# Side-chain preferences of a minibinder against a plant PAN domain

A surface that mixes exposed backbone, hydrophobic side chains and charged groups asks a binder to cover nonpolar atoms without stranding polar ones. Such a site was targeted here on the PAN domain of the G-type lectin S-receptor-like serine/threonine-protein kinase B120 from Arabidopsis thaliana, using an 86-residue minibinder.

Target sequence: CERNISVGEDEFLTLKSVKLPDFEIPEHNLVDPEDCRERCLRNCSCNAYSLVGGIGCMIWNQDLVDLQQFEAGGSSLHIRLA

Starting binder: QEVREVIVKGVTIEARRNADDNPNYERVIAIIRHKGEARVVAMRLPKDPNSPKRRRFFEHVLAAAKALGVDPNDPEIRAAVREVLQ

Co-folded model of the target and the binder:
Amino acid sequence: CERNISVGEDEFLTLKSVKLPDFEIPEHNLVDPEDCRERCLRNCSCNAYSLVGGIGCMIWNQDLVDLQQFEAGGSSLHIRLA
Amino acid sequence: QEVREVIVKGVTIEARRNADDNPNYERVIAIIRHKGEARVVAMRLPKDPNSPKRRRFFEHVLAAAKALGVDPNDPEIRAAVREVLQ
Repeated sequence: CERNISVGEDEFLTLKSVKLPDFEIPEHNLVDPEDCRERCLRNCSCNAYSLVGGIGCMIWNQDLVDLQQFEAGGSSLHIRLA
Repeated sequence: QEVREVIVKGVTIEARRNADDNPNYERVIAIIRHKGEARVVAMRLPKDPNSPKRRRFFEHVLAAAKALGVDPNDPEIRAAVREVLQ
């Protein structure tokens, strides 16, 4: 994926309170939210990422077809928009 | 970026469309809400309206509605899904 460095355009939609889907690709050493976000942006196959306290960065390369959002609890999931 | 929303029989059906780096594709996020719960389908789709992957997306959205207790065969629900995805 070629990326135009455009200021002000959202690259991800954040969903709160999500049951994280199966088949995550762990990125154990990434514990900074911006590092996790950037890893996903640089991987053209990355469709979503999540940073979970105590676990670290997780990436998903597949379509997301059964995401469940709760009223409370769960984790935040950041879905690629572009 | 385009956002469309239809509310029918207490069901909220929202679709967000964004450009993909490849101009023959788009990224679509569908969010279905019913009775305080939500299900989400997010896929990278060919723009070709006859693509099998777009039909699978439509079916995944209906399955998400079914998981929320909504009749996936209800003609009003199916029409609403078509409307937000056109």

All structures and outcomes came from computational predictions, and none was measured. Each variant was made by mutating the best design so far and was compared with it; mutations were carried forward only where stated.

## Variant 1

Gly36→Asn + His60→Ile was predicted to leave the binder about as potent as the starting design. In a binder loop, Asn36 gained a hydrogen bond to target Glu71, which glycine had only grazed. On helix 1, Ile60 rested against target Val65 as histidine had. The added bond brought no evident net benefit.

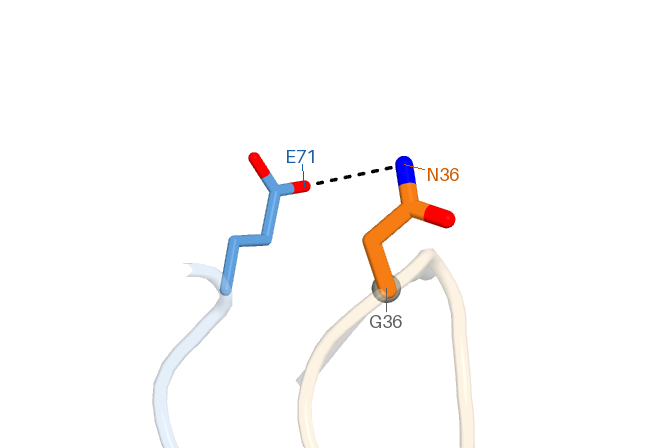
Gly36→Asn near target Glu71, with the old side chain gray, the new one orange and target residues blue. Throughout, dashed lines are the polar contacts of just the one model drawn; the description keeps to bonds found in a majority of the models.

## Variant 2

For Ala38→Tyr + His60→Leu, predicted binding deteriorated sharply. Ala38, on binder strand 4, had shared a backbone hydrogen bond with target Gln69, and His60 had touched target Val65. The variant could not be placed reliably, so its contacts offered no explanation.

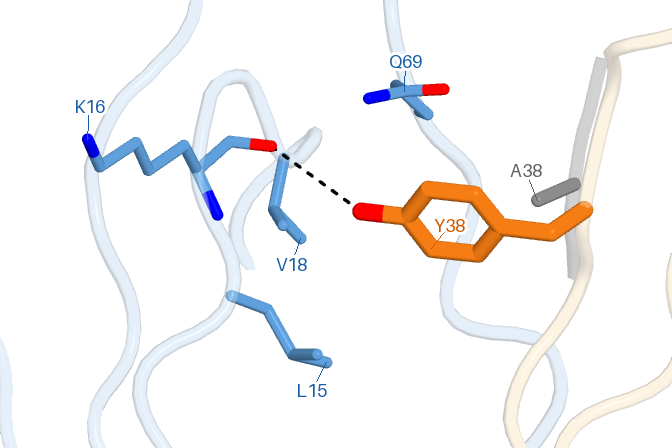
Ala38→Tyr with target Leu15, Lys16, Val18 and Gln69.

## Variant 3

With Ala38→Gln + His60→Phe in place, modelled binding was far weaker. Phe60 still met target Val65, but Gln38 lay against target Gln69 without the backbone bond, and binder Arg33 also lost its hydrogen bond to that residue. A longer side chain at 38 may have disturbed the strand pairing.

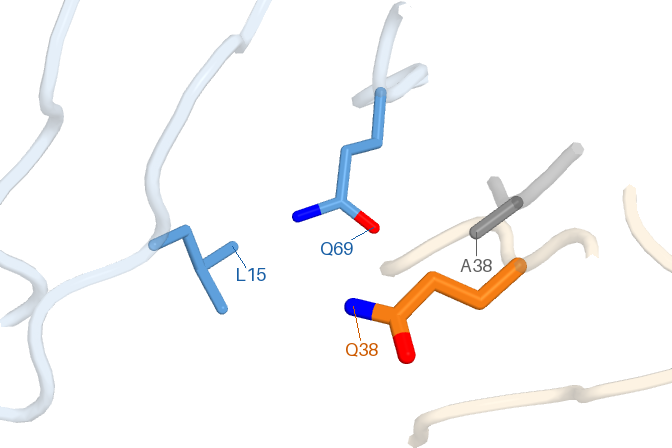
Ala38→Gln with target Leu15 and Gln69.

## Variant 4

Arg16→Tyr + Lys35→Arg was predicted to render the binder slightly less potent. Tyr16 preserved strand 2's contact with target Leu13, while loop residue Arg35 brushed target Glu71, where lysine had lacked a steady partner. The cost may have arisen elsewhere: binder Arg33 and Arg39 lost their polar links to target Gln69 and Asp66, respectively.

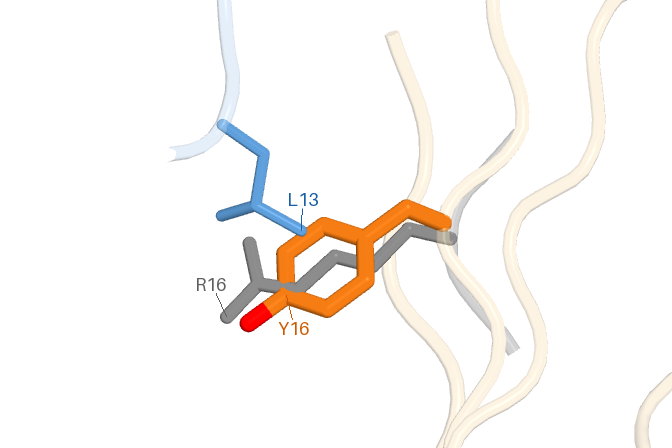
Arg16→Tyr beside target Leu13.

## Variant 5

For Arg33→Leu + Gly36→Thr, computed binding fell steeply, and no trustworthy complex emerged. Leucine's side chain could not reproduce the hydrogen bond from binder strand 3 to target Gln69, and threonine may have restricted the loop at 36. Neither effect was isolated.

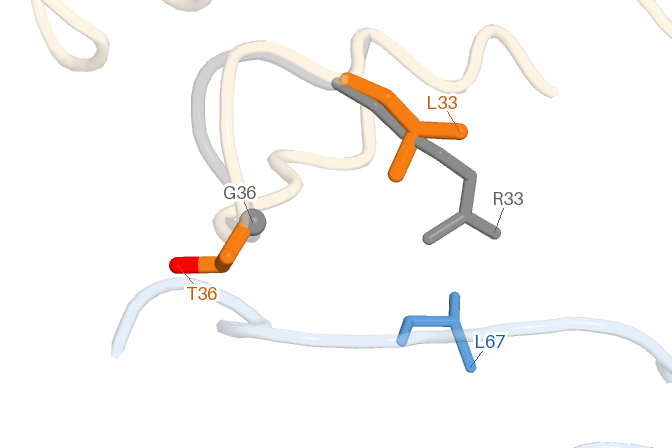
Arg33→Leu + Gly36→Thr near target Leu67, with the old binder laid onto the new pose.

## Variant 6

With Ile29→Gly + Ala42→Tyr in place, predicted binding was weaker. On strand 4, Tyr42 kept the backbone bond to target Leu64, reached target Asn47 and Leu81, and hydrogen-bonded to the backbone of target Arg80. On strand 3, however, Gly29 gave up isoleucine's packing against target Leu13 and Ile79. Lost hydrophobic cover may have outweighed the ring's new contacts.

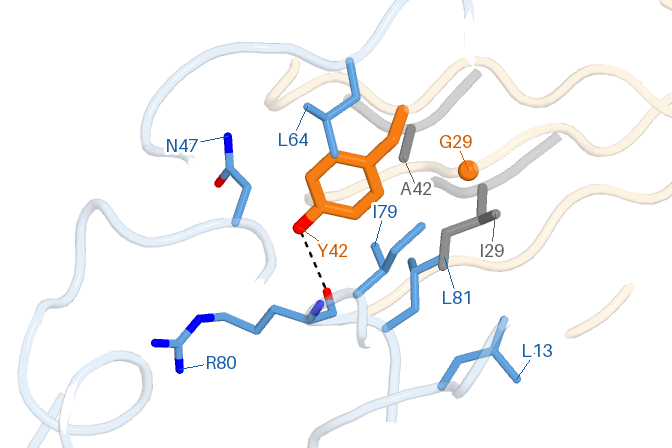
Ile29→Gly + Ala42→Tyr with target Leu13, Asn47, Leu64, Ile79, Arg80 and Leu81.

## Variant 7

Arg33→Ser + Met43→Ser rendered the binder far less potent in the prediction. Ser33 no longer reached target Gln69. Ser43, on strand 4, hydrogen-bonded to target Asp63 but lacked methionine's contact with target Val65. Binder Val41 and Ala42 also lost hydrophobic contacts, suggesting that the strand's packing had loosened.

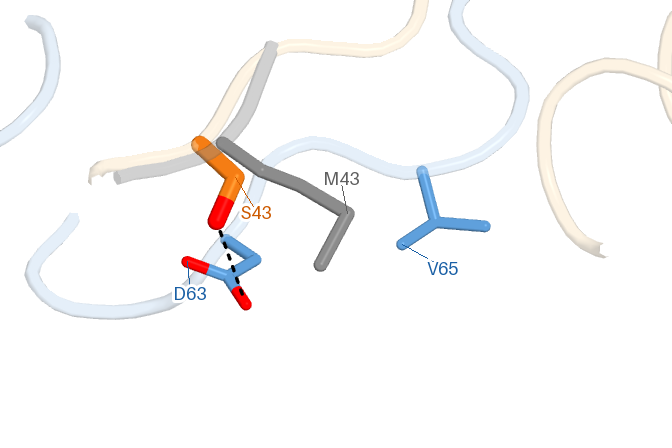
Met43→Ser with target Asp63 and Val65.

## Variant 8

For Asn18→Gly + Asp21→Glu, predicted binding improved, and both mutations were carried forward. Gly18, on strand 2, shed most of asparagine's contact with target Leu81, which now formed a backbone hydrogen bond with binder Ala19 and touched binder Ile29. Loop residue 21 shifted from target Cys1 to Cys44. Removing the side chain at 18 may have let the backbones approach, although the mutations were not separated.

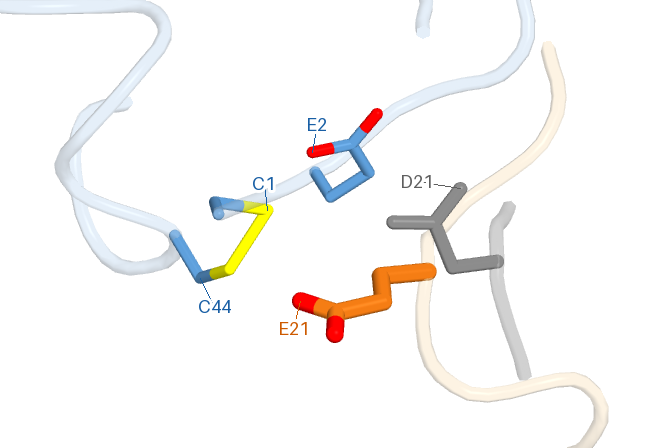
Asp21→Glu with target Cys1, Glu2 and Cys44.

## Variant 9

With Ala38→Gly + Lys66→Arg in place, computed binding was stronger, making this the best design so far. Gly38 retained alanine's backbone bond to target Gln69, and neither residue at helix position 66 engaged the target steadily. The contacts did not explain the gain.

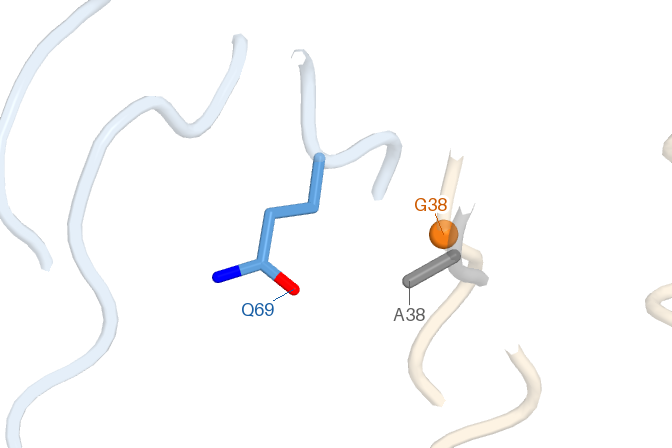
Ala38→Gly beside target Gln69.

## Variant 10

Gly38→Gln + Val40→Arg was predicted to make the binder far less potent, and its placement became uncertain. Gly38 and Val40 had paired with the backbone of target Gln69 and Leu67, with valine also covering target Leu15 and Leu67. A charge probably suited these leucines poorly, though Gln38 had already accompanied one large loss.

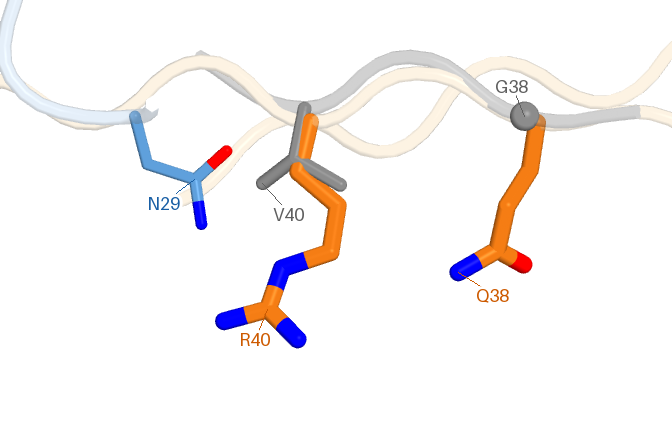
Gly38→Gln + Val40→Arg near target Asn29, with the old binder laid onto the new pose.

## Variant 11

For Gly18→Asn + Ala19→Glu, modelled binding deteriorated. The restored Asn18 again lay against target Leu81, while loop residue 19 lost its backbone bond to that leucine and binder Glu21 left target Cys44. This fitted the idea that asparagine at 18 obstructed backbone pairing, though Glu19 could have contributed.

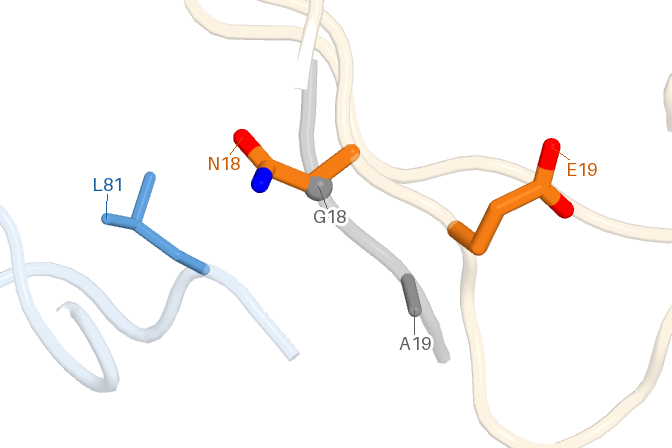
Gly18→Asn + Ala19→Glu beside target Leu81.

## Variant 12

With Arg27→Leu + Ala42→Trp in place, predicted binding was weaker. On strand 3, Leu27 still touched target Leu81 but lost arginine's hydrogen bond to target Asn47. Trp42 kept the backbone pairing and spread beyond target Ile79 onto Asn47, Asp63, Leu64 and Arg80. Binder Ile29 lost target Ile79, so the large ring may have displaced existing packing.

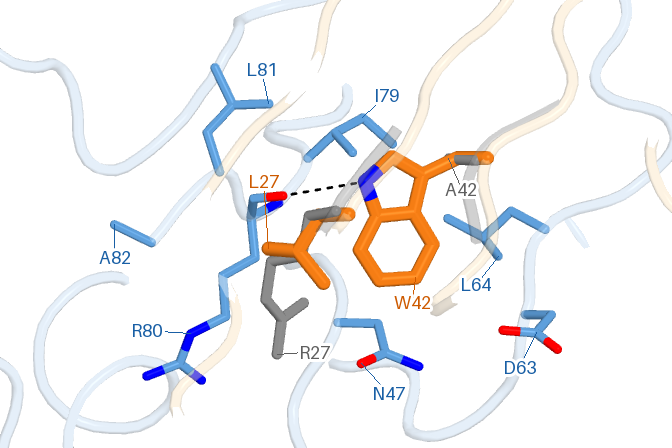
Arg27→Leu + Ala42→Trp with target residues including Asn47, Leu64, Ile79, Arg80 and Leu81.

## Variant 13

Gln1→Ser + Ala63→Asn was predicted to render the binder slightly more potent, and both mutations were kept. At the binder's N-terminus, Ser1 only skimmed target Leu81, against which glutamine had packed. Binder helix position 63 had no steady target contact before or after. The small gain had no clear structural cause.

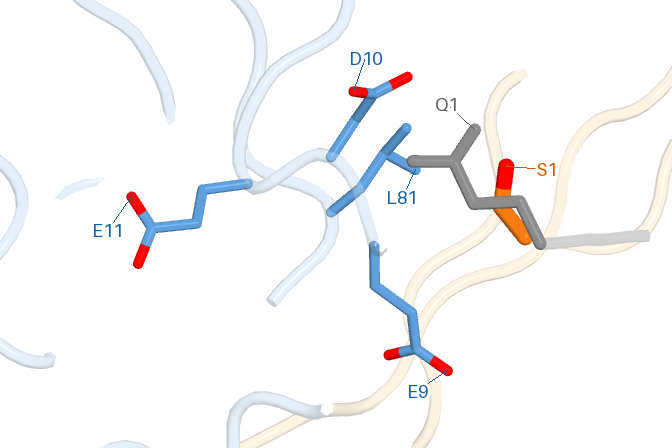
Gln1→Ser with target Glu9, Asp10, Glu11 and Leu81.

## Variant 14

For Arg27→Thr + Gly38→Ala, computed binding declined. The shorter Thr27 lost the hydrogen bond to target Asn47 and most of the contact with target Arg80 and Leu81. Ala38 kept its backbone bond to target Gln69 but reversed part of variant 9, so either mutation could have been responsible.

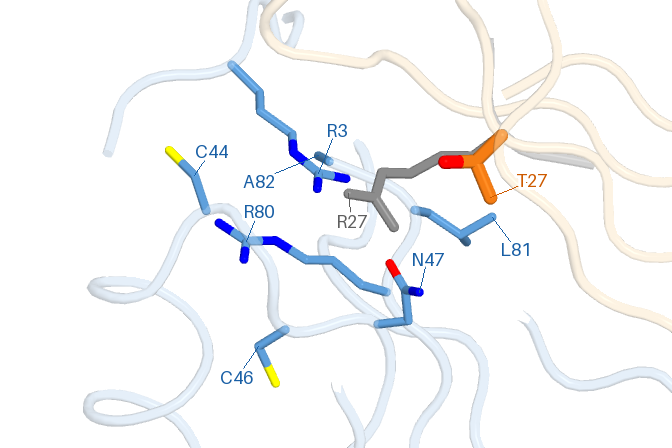
Arg27→Thr with target residues including Arg3, Asn47, Arg80 and Leu81.

## Variant 15

With Ile31→Val + Gly38→Tyr in place, modelled binding was far weaker. Val31, on strand 3, lost isoleucine's marginal contacts with target Leu13, Leu15 and Gln69. Tyr38 hydrogen-bonded to the backbone of target Lys16 but no longer paired with that of Gln69, and binder Arg33 and Arg39 lost their polar links. Bulk at 38 again appeared disruptive.

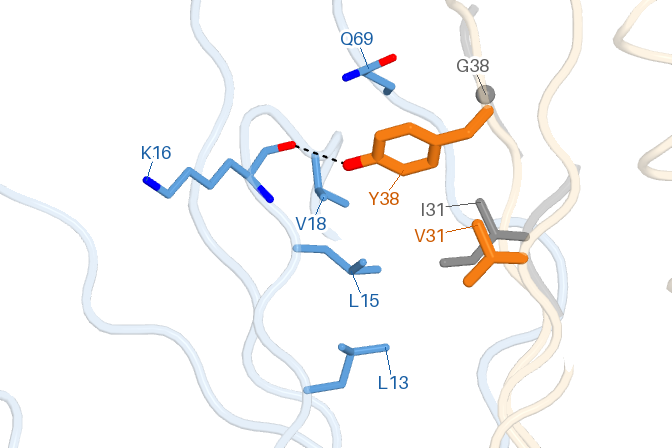
Ile31→Val + Gly38→Tyr with target Leu13, Leu15, Lys16, Val18 and Gln69.

## Variant 16

Arg27→Gln + Glu37→Gln left predicted potency about the same. Gln27 lost the bond to target Asn47 and only grazed target Arg3, Arg80 and Leu81, while position 37 on strand 4 stayed peripheral. Arg27 therefore seemed replaceable. Relief of its repulsion with target Arg80, or a new salt bridge from binder Asp20 to target Arg3, may have compensated, although both had also accompanied the decline in variant 14.

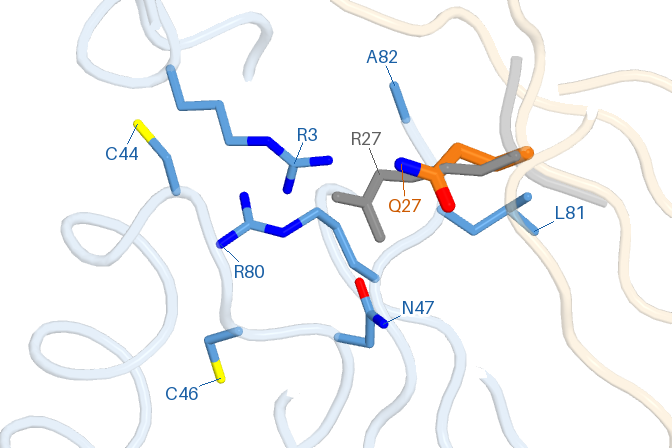
Arg27→Gln with target residues including Arg3, Asn47, Arg80 and Leu81.

## Variant 17

For Gly38→Leu + Val41→Tyr, predicted binding deteriorated slightly. Leu38 touched target Gln69 but lost the backbone bond, and binder Arg33 lost its hydrogen bond there too. Tyr41, on strand 4, extended valine's contact with target Val65 to Asp66. That packing may have softened the loss, or leucine may have been better tolerated at 38 than glutamine or tyrosine.

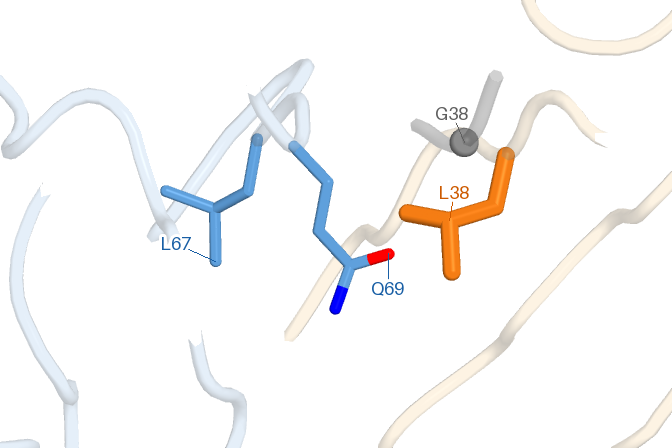
Gly38→Leu with target Leu67 and Gln69.

## Variant 18

With Ala19→Glu + Glu21→Ala in place, computed binding was essentially unchanged. Glu19 kept the backbone bond to target Leu81 and added a salt bridge to target Arg3, while position 21 exchanged target Cys1 and Cys44 for Arg3. Glutamate at 19 was thus compatible with the pairing, which made Asn18 the likelier cause of the loss in variant 11.

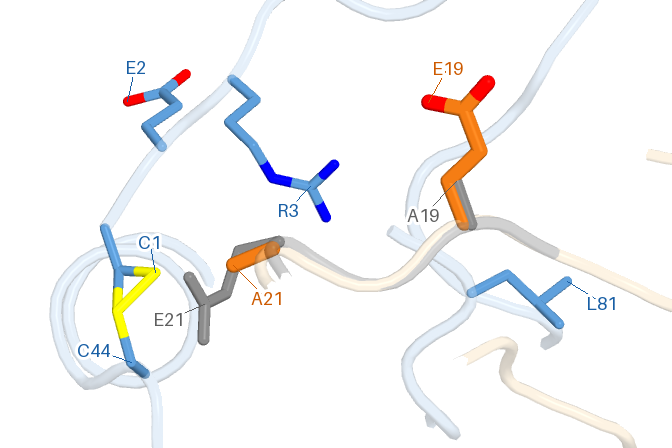
Ala19→Glu + Glu21→Ala with target Cys1, Glu2, Arg3, Cys44 and Leu81.

## Final design and target preferences

The best design overall was variant 13, carrying Gln1→Ser + Asn18→Gly + Asp21→Glu + Ala38→Gly + Ala63→Asn + Lys66→Arg. Its predicted binding was far better than that of the starting design, and its interface was modelled with confidence.

Final binder: SEVREVIVKGVTIEARRGADENPNYERVIAIIRHKGEGRVVAMRLPKDPNSPKRRRFFEHVLNAARALGVDPNDPEIRAAVREVLQ

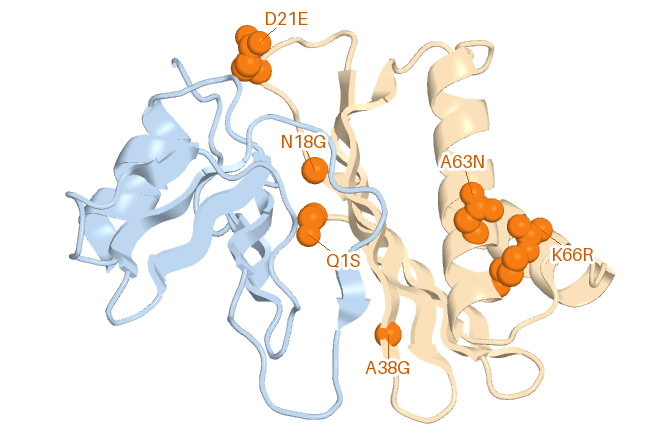
The final complex, with the target pale blue, the binder pale orange and side chains that differ from the start as orange spheres.

The predictions favored an interface built on backbone pairing, from binder Gly38, Val40 and Ala42 to target Gln69, Leu67 and Leu64, and from binder Ala19 to target Leu81. Glycine at binder positions 18 and 38 appeared to suit this close approach, though each arrived with a second mutation.

Around that pairing, they favored moderately sized hydrophobic side chains: binder Ile29 against target Leu13, Ile79 and Leu81, Val40 against target Leu15 and Leu67, and Val41 and Met43 against target Val65. Long basic side chains served the polar groups, with binder Arg33, Arg39 and Lys53 meeting target Gln69, Asp66 and Asp63, respectively. Binder position 27 accommodated arginine or glutamine.

The binder changes to avoid, all inferred from predictions for paired mutations, were bulk at 38 (especially glutamine or tyrosine), asparagine at 18, large aromatics at 42, arginine at 40, and loss of the Ile29, Arg33 or Met43 side chains. Added side-chain contacts did not reliably make up for lost backbone pairing or hydrophobic cover.